Nanobody variants against a DUF4440 domain-containing protein from Actinomycetes

Target, the DUF4440 domain-containing protein: MSDPADIEQLNTLNTAFIEACRLGSWPGLRKLLSDWFRYVDGTTGQMWDMAEYIADLEAHPDPTLRIDQVIIHMAGDTAGVTARTSNRSGTHNRYLDVYAREPSGWRCVQACVWPTQA
Starting nanobody, numbered sequentially like the target: QVQLQESGGGLEQPGGSLRLSCATSGVDISTNAVGWYRQAPGKQRELVATFRSGGTIKYADFVEGRFTISRDNAKNTVYLQMNGLRPEDTAVYYCHAAEGGSGRGIRPEYWGQGTQVTVSS

This is the structural model for those sequences.
Amino acid sequence: MSDPADIEQLNTLNTAFIEACRLGSWPGLRKLLSDWFRYVDGTTGQMWDMAEYIADLEAHPDPTLRIDQVIIHMAGDTAGVTARTSNRSGTHNRYLDVYAREPSGWRCVQACVWPTQA
Amino acid sequence: QVQLQESGGGLEQPGGSLRLSCATSGVDISTNAVGWYRQAPGKQRELVATFRSGGTIKYADFVEGRFTISRDNAKNTVYLQMNGLRPEDTAVYYCHAAEGGSGRGIRPEYWGQGTQVTVSS
Repeated sequence: MSDPADIEQLNTLNTAFIEACRLGSWPGLRKLLSDWFRYVDGTTGQMWDMAEYIADLEAHPDPTLRIDQVIIHMAGDTAGVTARTSNRSGTHNRYLDVYAREPSGWRCVQACVWPTQA
Repeated sequence: QVQLQESGGGLEQPGGSLRLSCATSGVDISTNAVGWYRQAPGKQRELVATFRSGGTIKYADFVEGRFTISRDNAKNTVYLQMNGLRPEDTAVYYCHAAEGGSGRGIRPEYWGQGTQVTVSS
């Protein structure tokens, strides 16, 4: 059974991640991401390093971003956090973020985003 | 409406050069990902070179310094200068654009019709 404190922390981190995406704000993300972070663009299959991901995020804030269908699944010192995203432009995606427990706390080590049907 | 129109393909000798152009409309090439993919017969489409959203440039490993991507924002045009052409560069080359994301979104992507590049063996 997952530790309720870990679930609460992961929910808080997920919410903070989404707010950083709405604002296009790297300072909002800097405590969330592992130094080993990688991003997978599910449409093209390209993998981006942290600097590339941050540059994209800062160039393209989305204040209309919403999430639903949030699921957190823990396995020991790792967790998957997934949700569906939508925005006013009508784009629908799902993401899967992988978090690992590091000495500094839970950190996102990988994010993957792919398009879904509305 | 986003439109991407490639031009500049053709037949070349090994070691030759070609310059591809992609005229764009309906997408801001200064802030979005815009670049080039290719597809040879019987192969999957593969990245050649792209501006990523945020401004960085990525080249596929097989480019080996032979190709250069550039853009002219005033003309809404992206270019691929191809030098040192080899027979294995023979493919249809596609302009590709993807609108940038919130860090959470793959936004719509668009493809041109393609331009044929043929390098004689």

Every structure and every verdict below is a prediction model's view of the interface, not a laboratory measurement.

1. The glycine 101 to isoleucine variant was presumably a stronger binder than the starting design, the first template. Residue 101 sits in CDR3, where the glycine only grazed the target's Asp56 and His60. The isoleucine lay against the target's Tyr39, Trp48 and Asp56, and its backbone hydrogen-bonded to Tyr39 and Asp56. Next door, binder Ser102 gained backbone hydrogen bonds to Tyr53 and Asp56, while Gly103 gave up its own to Tyr53. A greasy side chain probably suits the aromatic surface here. Ile101 was carried forward.

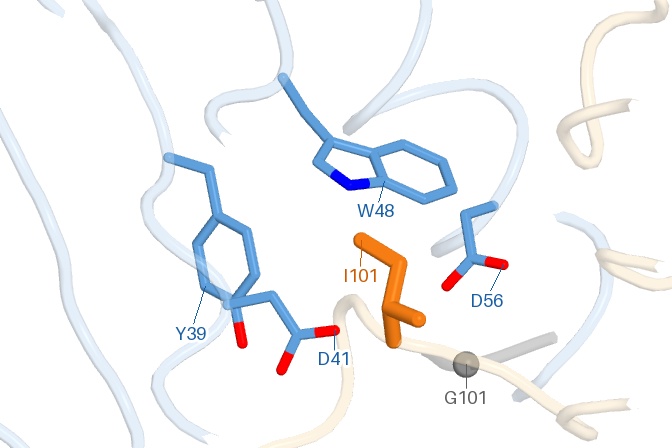
Glycine 101 to isoleucine, with the old side chain in gray, the new one in orange and the target's Tyr39, Asp41, Trp48 and Asp56 in blue. The close-ups each come from a single predicted structure, whose polar contacts are dashed; the description keeps to bonds found in a majority of the models.

2. Due to two edits together, arginine 52 to alanine and glycine 100 to alanine, the interaction was predicted to be badly undermined. In the template, Arg52 of CDR2 formed a salt bridge with the target's Glu52, hydrogen-bonded to Gln46 and the backbone of Met47, and lay against Trp48. CDR3 residue Gly100 made only slight contact with Asp56 and His60. The model could not place the variant reliably, so no new contacts can be read. Alanine cannot replace arginine's charge, a likely part of the loss, but the pair leaves the shares unresolved. The template stood.

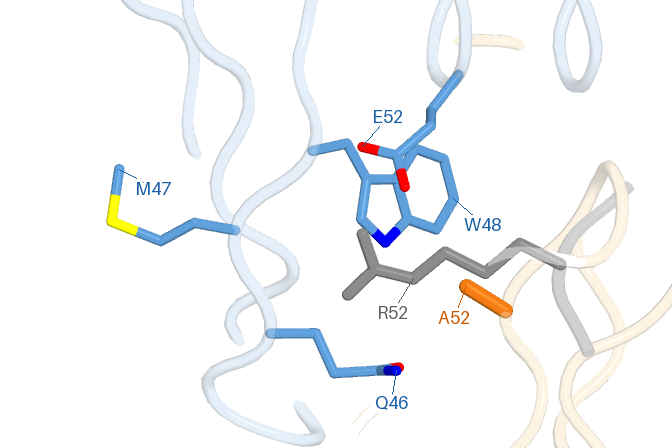
Arginine 52 to alanine, with the target's Gln46, Met47, Trp48 and Glu52.

3. With isoleucine 101 to leucine and arginine 107 to phenylalanine introduced, the predicted affinity of the binder for the target fell steeply. Both residues are in CDR3. Ile101 had its contacts with the target's Tyr39, Trp48 and Asp56, and Arg107 had a salt bridge with Asp41. The variant gave no trustworthy pose. Phenylalanine carries no charge to pair with Asp41, which may have contributed, but the effect of leucine cannot be separated from it. Neither edit was kept.

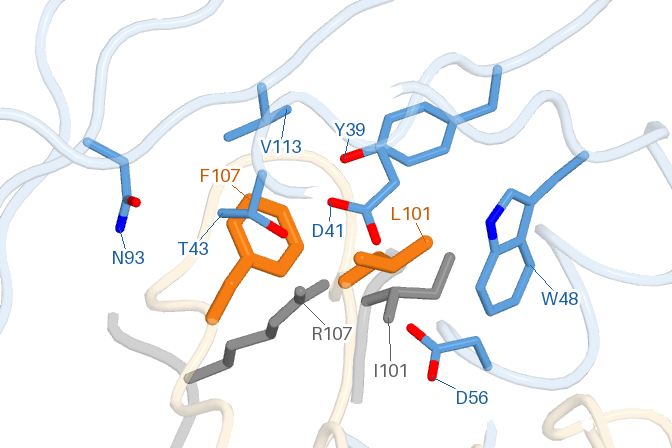
Isoleucine 101 to leucine and arginine 107 to phenylalanine, with the target's Tyr39, Asp41, Thr43, Trp48, Asp56, Asn93 and Val113.

4. When arginine 52 to phenylalanine was introduced alone, the complex with the target was predicted to be far weaker. The arginine's salt bridge with the target's Glu52 and its hydrogen bonds to Gln46 and the Met47 backbone were again at stake, and again the model settled on no dependable pose. Phenylalanine could in principle still lie against Trp48, but it is uncharged, which probably matters beside Glu52. This single edit ties a large loss to position 52 itself. The template kept Arg52.

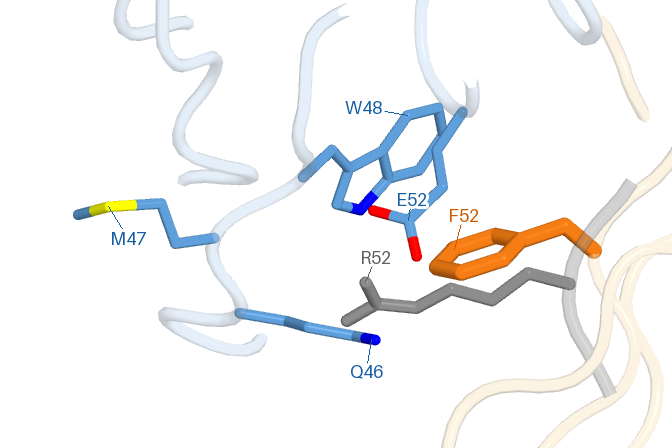
Arginine 52 to phenylalanine, with the target's Gln46, Met47, Trp48 and Glu52.

5. The isoleucine 101 to valine variant was presumably a much weaker binder than the template. The edit shortens the CDR3 side chain that lay against the target's Tyr39, Trp48 and Asp56, and leaves it hydrophobic. No reliable pose emerged, so it is unclear which contacts went. The lost bulk may have played a part, but the template's contacts do not explain so large a drop from so small a change. Ile101 remained.

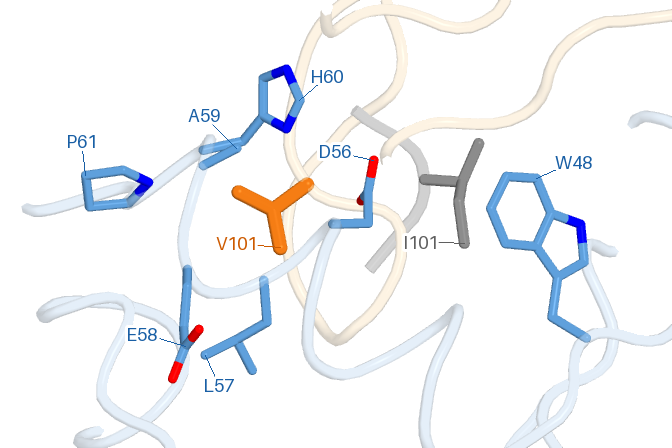
Isoleucine 101 to valine, laid onto the earlier design's pose, with the target's Trp48, Asp56, Leu57, Glu58, Ala59, His60 and Pro61.

6. Due to threonine 31 to isoleucine and glycine 105 to isoleucine, the interaction was predicted to be reinforced. In CDR1, residue 31 made only marginal contact before and after, near the target's His60 and then also Ala59. In CDR3, Gly105 had offered a backbone hydrogen bond to Asn93. Ile105 instead covered Leu65, Thr85, Ser86, Asn87 and Asn93, while neighboring Ile106 took up the backbone bond to Asn93 and touched Val113. The added hydrophobic surface at 105 is the likelier source of the gain, though the edits were not tested apart. Both joined the template.

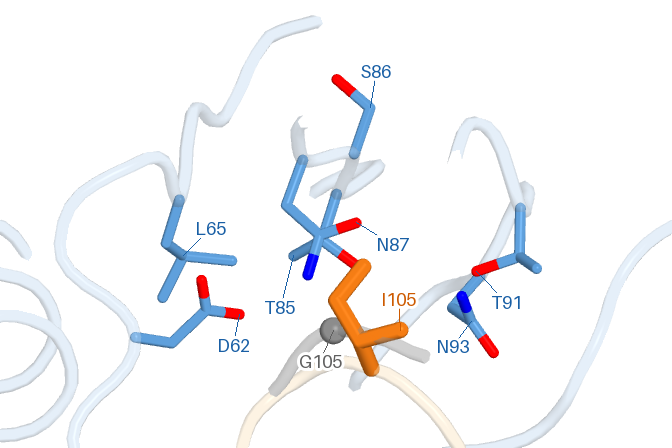
Glycine 105 to isoleucine, with the target's Asp62, Leu65, Thr85, Ser86, Asn87, Thr91 and Asn93.

7. With arginine 104 to aspartate and arginine 107 to glutamine introduced, the predicted affinity of the binder for the target dropped sharply. Arg104, in CDR3, lay among the target's Phe17, Ile18, Cys21, Leu65, Thr85 and Tyr95 and formed a salt bridge with Asp97. Arg107 hydrogen-bonded to the backbone of His60. The variant had no dependable pose. Aspartate would place a negative charge where the template faced Asp97, a plausible cause of repulsion, but glutamine 107 may have contributed. Both arginines stayed.

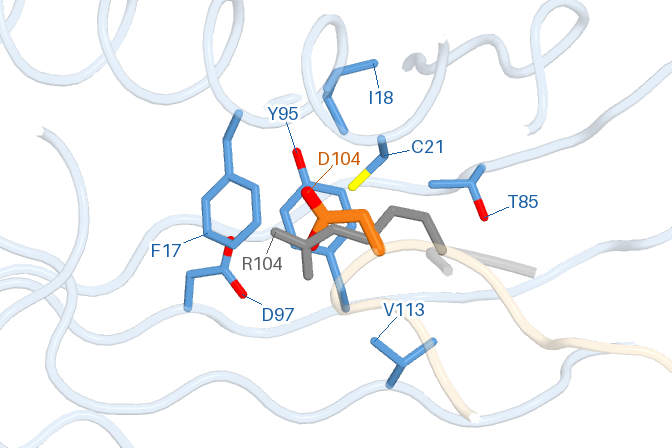
Arginine 104 to aspartate, with the target's Phe17, Ile18, Cys21, Thr85, Tyr95, Asp97 and Val113.

8. When serine 102 to asparagine was introduced, the complex with the target was predicted to be far weaker. This CDR3 serine made backbone hydrogen bonds to the target's Tyr53 and Asp56, and its side chain bonded to Asp56 and the backbone of Leu57. Asparagine kept none of these, holding only a side-chain hydrogen bond to the His60 backbone. Ile101 also lost its backbone bond to Tyr39. Asparagine is polar too, so its larger size may be what fits poorly. Ser102 was retained.

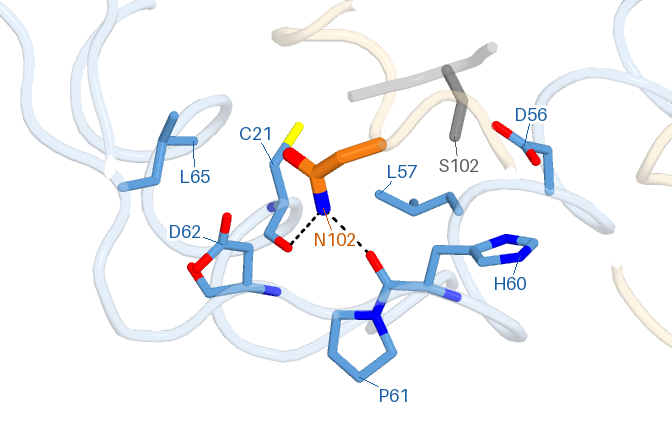
Serine 102 to asparagine, with the target's Cys21, Asp56, Leu57, His60, Pro61, Asp62 and Leu65.

9. The variant combining glycine 54 to arginine with isoleucine 106 to phenylalanine was presumably a much weaker binder than the template. In CDR2, Arg54 rested on the target's Ala55, which the glycine had barely reached. In CDR3, Phe106 kept its contacts with Thr43 and Pro115 and its backbone bond to Asn93, but lost those with Val113 and Trp114. The larger aromatic ring may have been poorly accommodated in this setting, though the pair does not show which edit did the harm. Neither was adopted.

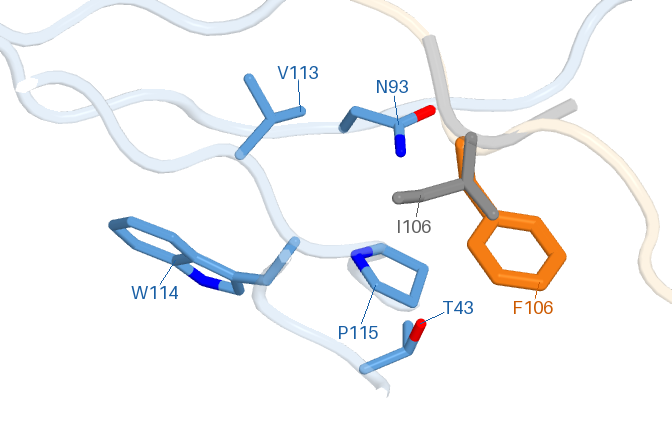
Isoleucine 106 to phenylalanine, with the target's Thr43, Asn93, Val113, Trp114 and Pro115.

10. Due to arginine 104 to asparagine and arginine 107 to alanine, the interaction was predicted to be severely undermined. The template's Arg104 still had its salt bridge with the target's Asp97 and its broad contact from Phe17 to Tyr95, and Arg107 its bond to the His60 backbone. No reliable pose formed. Asparagine is neutral and shorter, so it could not restore the salt bridge, a probable factor. As before, position 107 changed at the same time, and the blame cannot be divided. The template was unchanged.

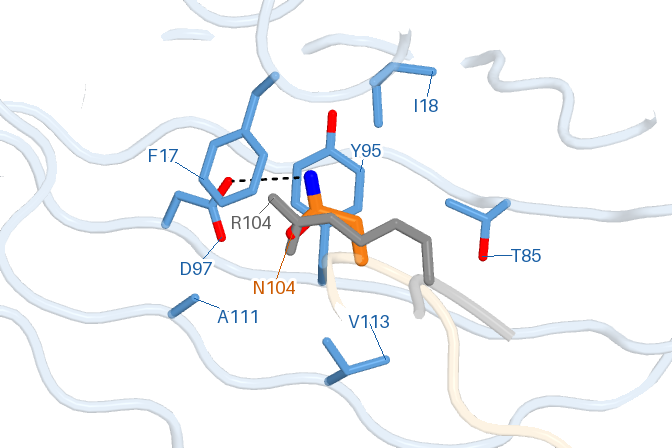
Arginine 104 to asparagine, with the target's Phe17, Ile18, Thr85, Tyr95, Asp97, Ala111 and Val113.

11. With arginine 52 to lysine and isoleucine 106 to valine introduced, the predicted affinity of the binder for the target fell, plainly but less drastically than in many earlier variants. Lys52 preserved the salt bridge with the target's Glu52 and the hydrogen bond to the Met47 backbone, but lost the bond to Gln46 and the contact with Trp48. Val106 kept its neighbors and also touched Asn93. Keeping the positive charge may have softened the loss at 52, though the edits were paired. Neither was carried forward.

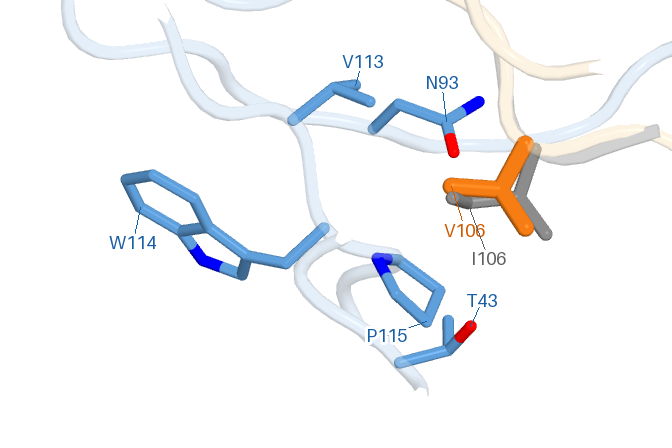
Isoleucine 106 to valine, with the target's Thr43, Asn93, Val113, Trp114 and Pro115.

12. When glycine 54 to arginine and glutamate 109 to serine were introduced, the complex with the target was predicted to be tighter. Arg54 lay against the target's Ala55 and Ala59 and formed a salt bridge with Glu58. Residue 109, late in CDR3, had no steady target contact before or after. Arg52 lost its hydrogen bond to Gln46, which framework residue Leu47 now touched. The new pairing of opposite charges at 54 probably helped, but the serine's share is unknown. Both edits entered the template.

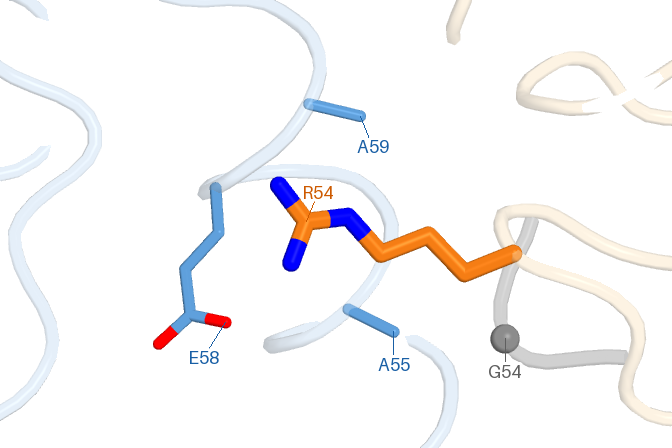
Glycine 54 to arginine, with the target's Ala55, Glu58 and Ala59.

13. The isoleucine 106 to phenylalanine variant was presumably a stronger binder than the template. Phe106 touched the target's Gly42, Thr43, Val113, Trp114 and Pro115, a wider patch than isoleucine had covered, and kept the backbone hydrogen bond to Asn93. Binder His96 and Ser109 gained contacts with Thr44 and Thr43, while Arg107 released His60. The aromatic side chain likely suits this largely hydrophobic patch. The failed ninth variant had the same sequence except for glutamate at 109, so phenylalanine's benefit appears to depend on the serine there. Phe106 was carried forward.

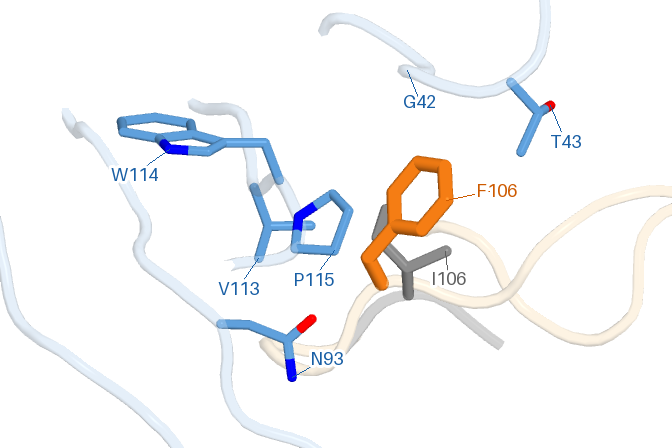
Isoleucine 106 to phenylalanine, with the target's Gly42, Thr43, Asn93, Val113, Trp114 and Pro115.

14. Due to asparagine 32 to tyrosine, the interaction was predicted to be gravely undermined. The CDR1 asparagine had hydrogen-bonded to the target's His60, and the tyrosine found no steady partner. Contacts elsewhere slipped too: Arg54 with Ala59, His96 with Thr44, and Phe106 with Val113. Tyrosine can also hydrogen-bond, so its much greater bulk is the more likely problem. Asn32 stayed.

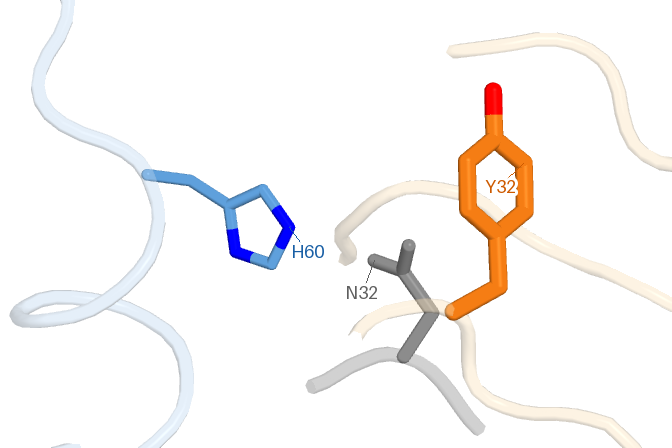
Asparagine 32 to tyrosine, with the target's His60.

15. With arginine 52 to phenylalanine and arginine 107 to alanine introduced, the predicted affinity of the binder for the target fell heavily. Phe52 still lay against the target's Trp48 and Glu52, but the salt bridge and the hydrogen bond to the Met47 backbone were gone. Arg107 had only brushed Thr43, and Ala107 touched nothing steadily. Arg54 also lost Ala55 and Ala59. Contact without charge was apparently not enough at 52, in line with the single edit tried earlier, although Ala107 may have added to the loss. The template stood.

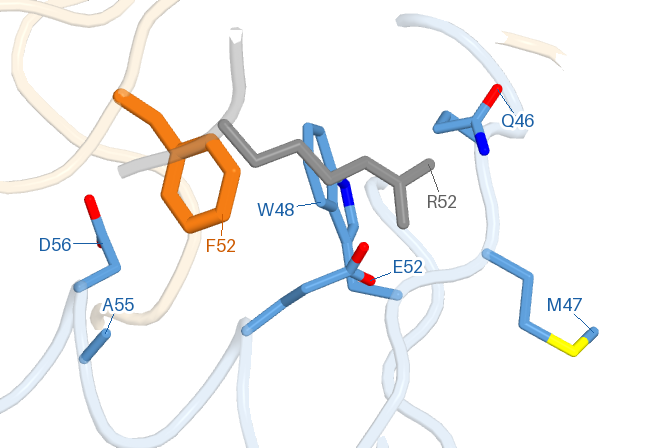
Arginine 52 to phenylalanine, with the target's Gln46, Met47, Trp48, Glu52, Ala55 and Asp56.

16. When arginine 54 to phenylalanine and isoleucine 105 to leucine were introduced, the complex with the target was predicted to be far weaker. Phe54 remained on the target's Ala55 and Ala59 but could not keep the salt bridge with Glu58. Leu105 held Leu65, Ser86 and Asn87 and lost Thr85 and Asn93. Arg52 regained its bond to Gln46, without rescuing the design. Losing the charge at 54 probably hurt, but the pair cannot apportion the damage. Arg54 and Ile105 were retained.

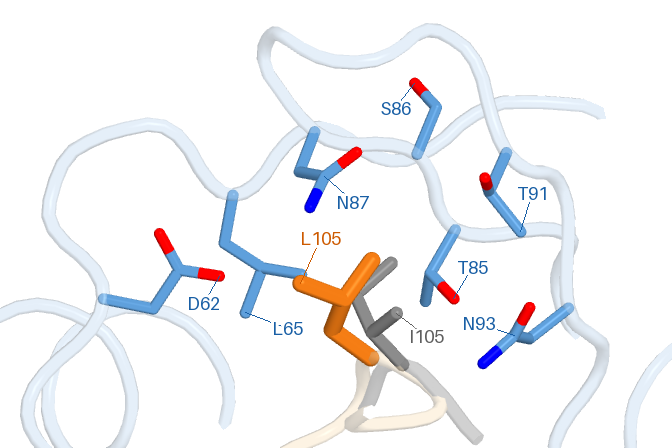
Isoleucine 105 to leucine, with the target's Asp62, Leu65, Thr85, Ser86, Asn87, Thr91 and Asn93.

17. The isoleucine 101 to glycine variant, which reversed the first edit, was presumably a much weaker binder than the template. Glycine kept the backbone hydrogen bond to the target's Asp56 but lost the one to Tyr39, along with all side-chain contact with Tyr39, Asp41, Trp48 and Asp56. Ser102 lost its backbone bond to Tyr53 and its side-chain bond to the Leu57 backbone. The missing hydrophobic side chain is the likely cause. Ile101 stayed.

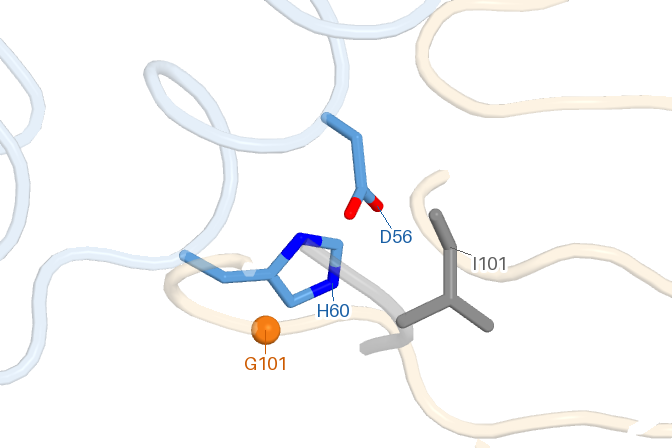
Isoleucine 101 to glycine, the old binder laid onto the new pose, with the target's Asp56 and His60.

18. Due to arginine 52 to tyrosine and arginine 107 to tyrosine, the interaction was predicted to be profoundly undermined. The whole binder shifted on the target. Tyr52 had no steady contact, while Tyr107 hydrogen-bonded to Asn87. Arg54 now formed a salt bridge with Glu52, the residue Arg52 had served, and Asn32 lost its bond to His60. Tyrosine's lack of charge at 52 may have helped unseat the binder, but both edits could have contributed. The template was unchanged.

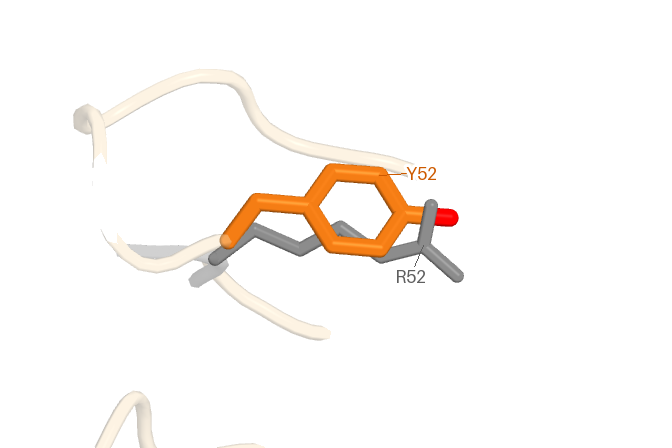
Arginine 52 to tyrosine, the old binder laid onto the new pose.

19. With serine 53 to threonine introduced, the predicted affinity of the binder for the target held steady. In CDR2, the serine had hydrogen-bonded to the target's Asp56 and rested against it. Threonine did the same and also touched Ala55. Both side chains carry a hydroxyl, which probably explains the match. With no clear gain, the template kept its serine.

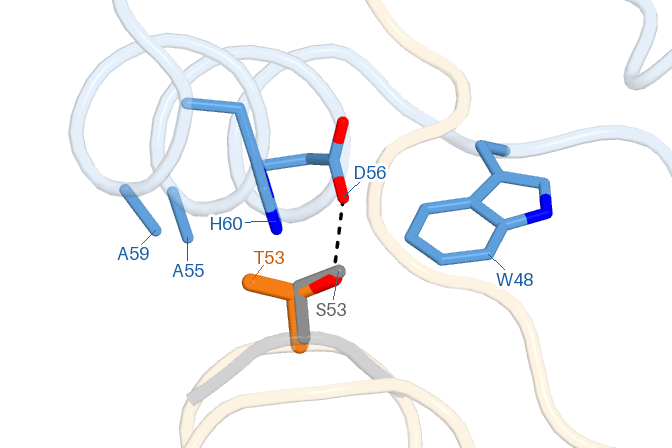
Serine 53 to threonine, with the target's Trp48, Ala55, Asp56, Ala59 and His60.

The best design was therefore the thirteenth variant, with isoleucine at 31, 101 and 105, arginine at 54, phenylalanine at 106 and serine at 109. It was predicted to bind far better than the starting nanobody.

Final nanobody: QVQLQESGGGLEQPGGSLRLSCATSGVDISINAVGWYRQAPGKQRELVATFRSRGTIKYADFVEGRFTISRDNAKNTVYLQMNGLRPEDTAVYYCHAAEGISGRIFRPSYWGQGTQVTVSS

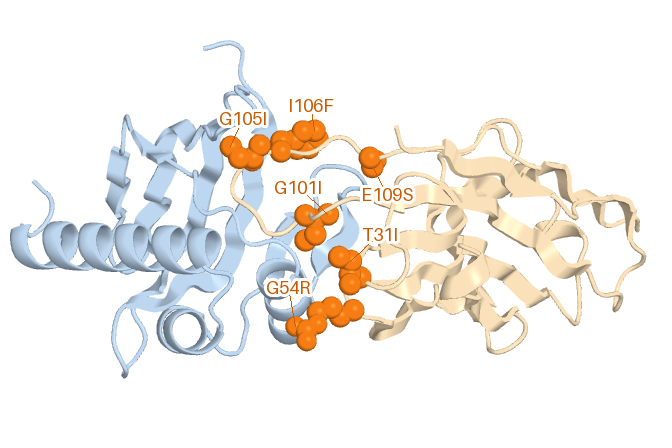
The whole final complex, with the target in pale blue, the binder in pale orange and the side chains that differ from the start as orange spheres.

What this target wants, as far as the predictions go, is a nanobody that pairs positive charge with its acidic residues and hydrophobic CDR3 side chains with its strands. They favor arginine at 52, facing Glu52. Phenylalanine alone failed there, and alanine, lysine and tyrosine lost in pairs. Arginine at 104, facing Asp97, is favored with more doubt, since both replacements came with changes at 107. Arginine at 54 looks useful opposite Glu58, though it too was tested only in pairs.

Isoleucine is the clearest choice at 101: glycine and valine each lost on their own, and leucine lost in a pair. At 105 isoleucine is favored over glycine and leucine, again from paired edits. Phenylalanine suits 106 when serine occupies 109, and the predictions warn against combining it with glutamate there. Small polar residues belong at 102, where serine beat asparagine, and at 53, where serine and threonine were equivalent. Asparagine at 32 should not give way to bulky tyrosine. Position 107 was never changed alone, so its needs remain open.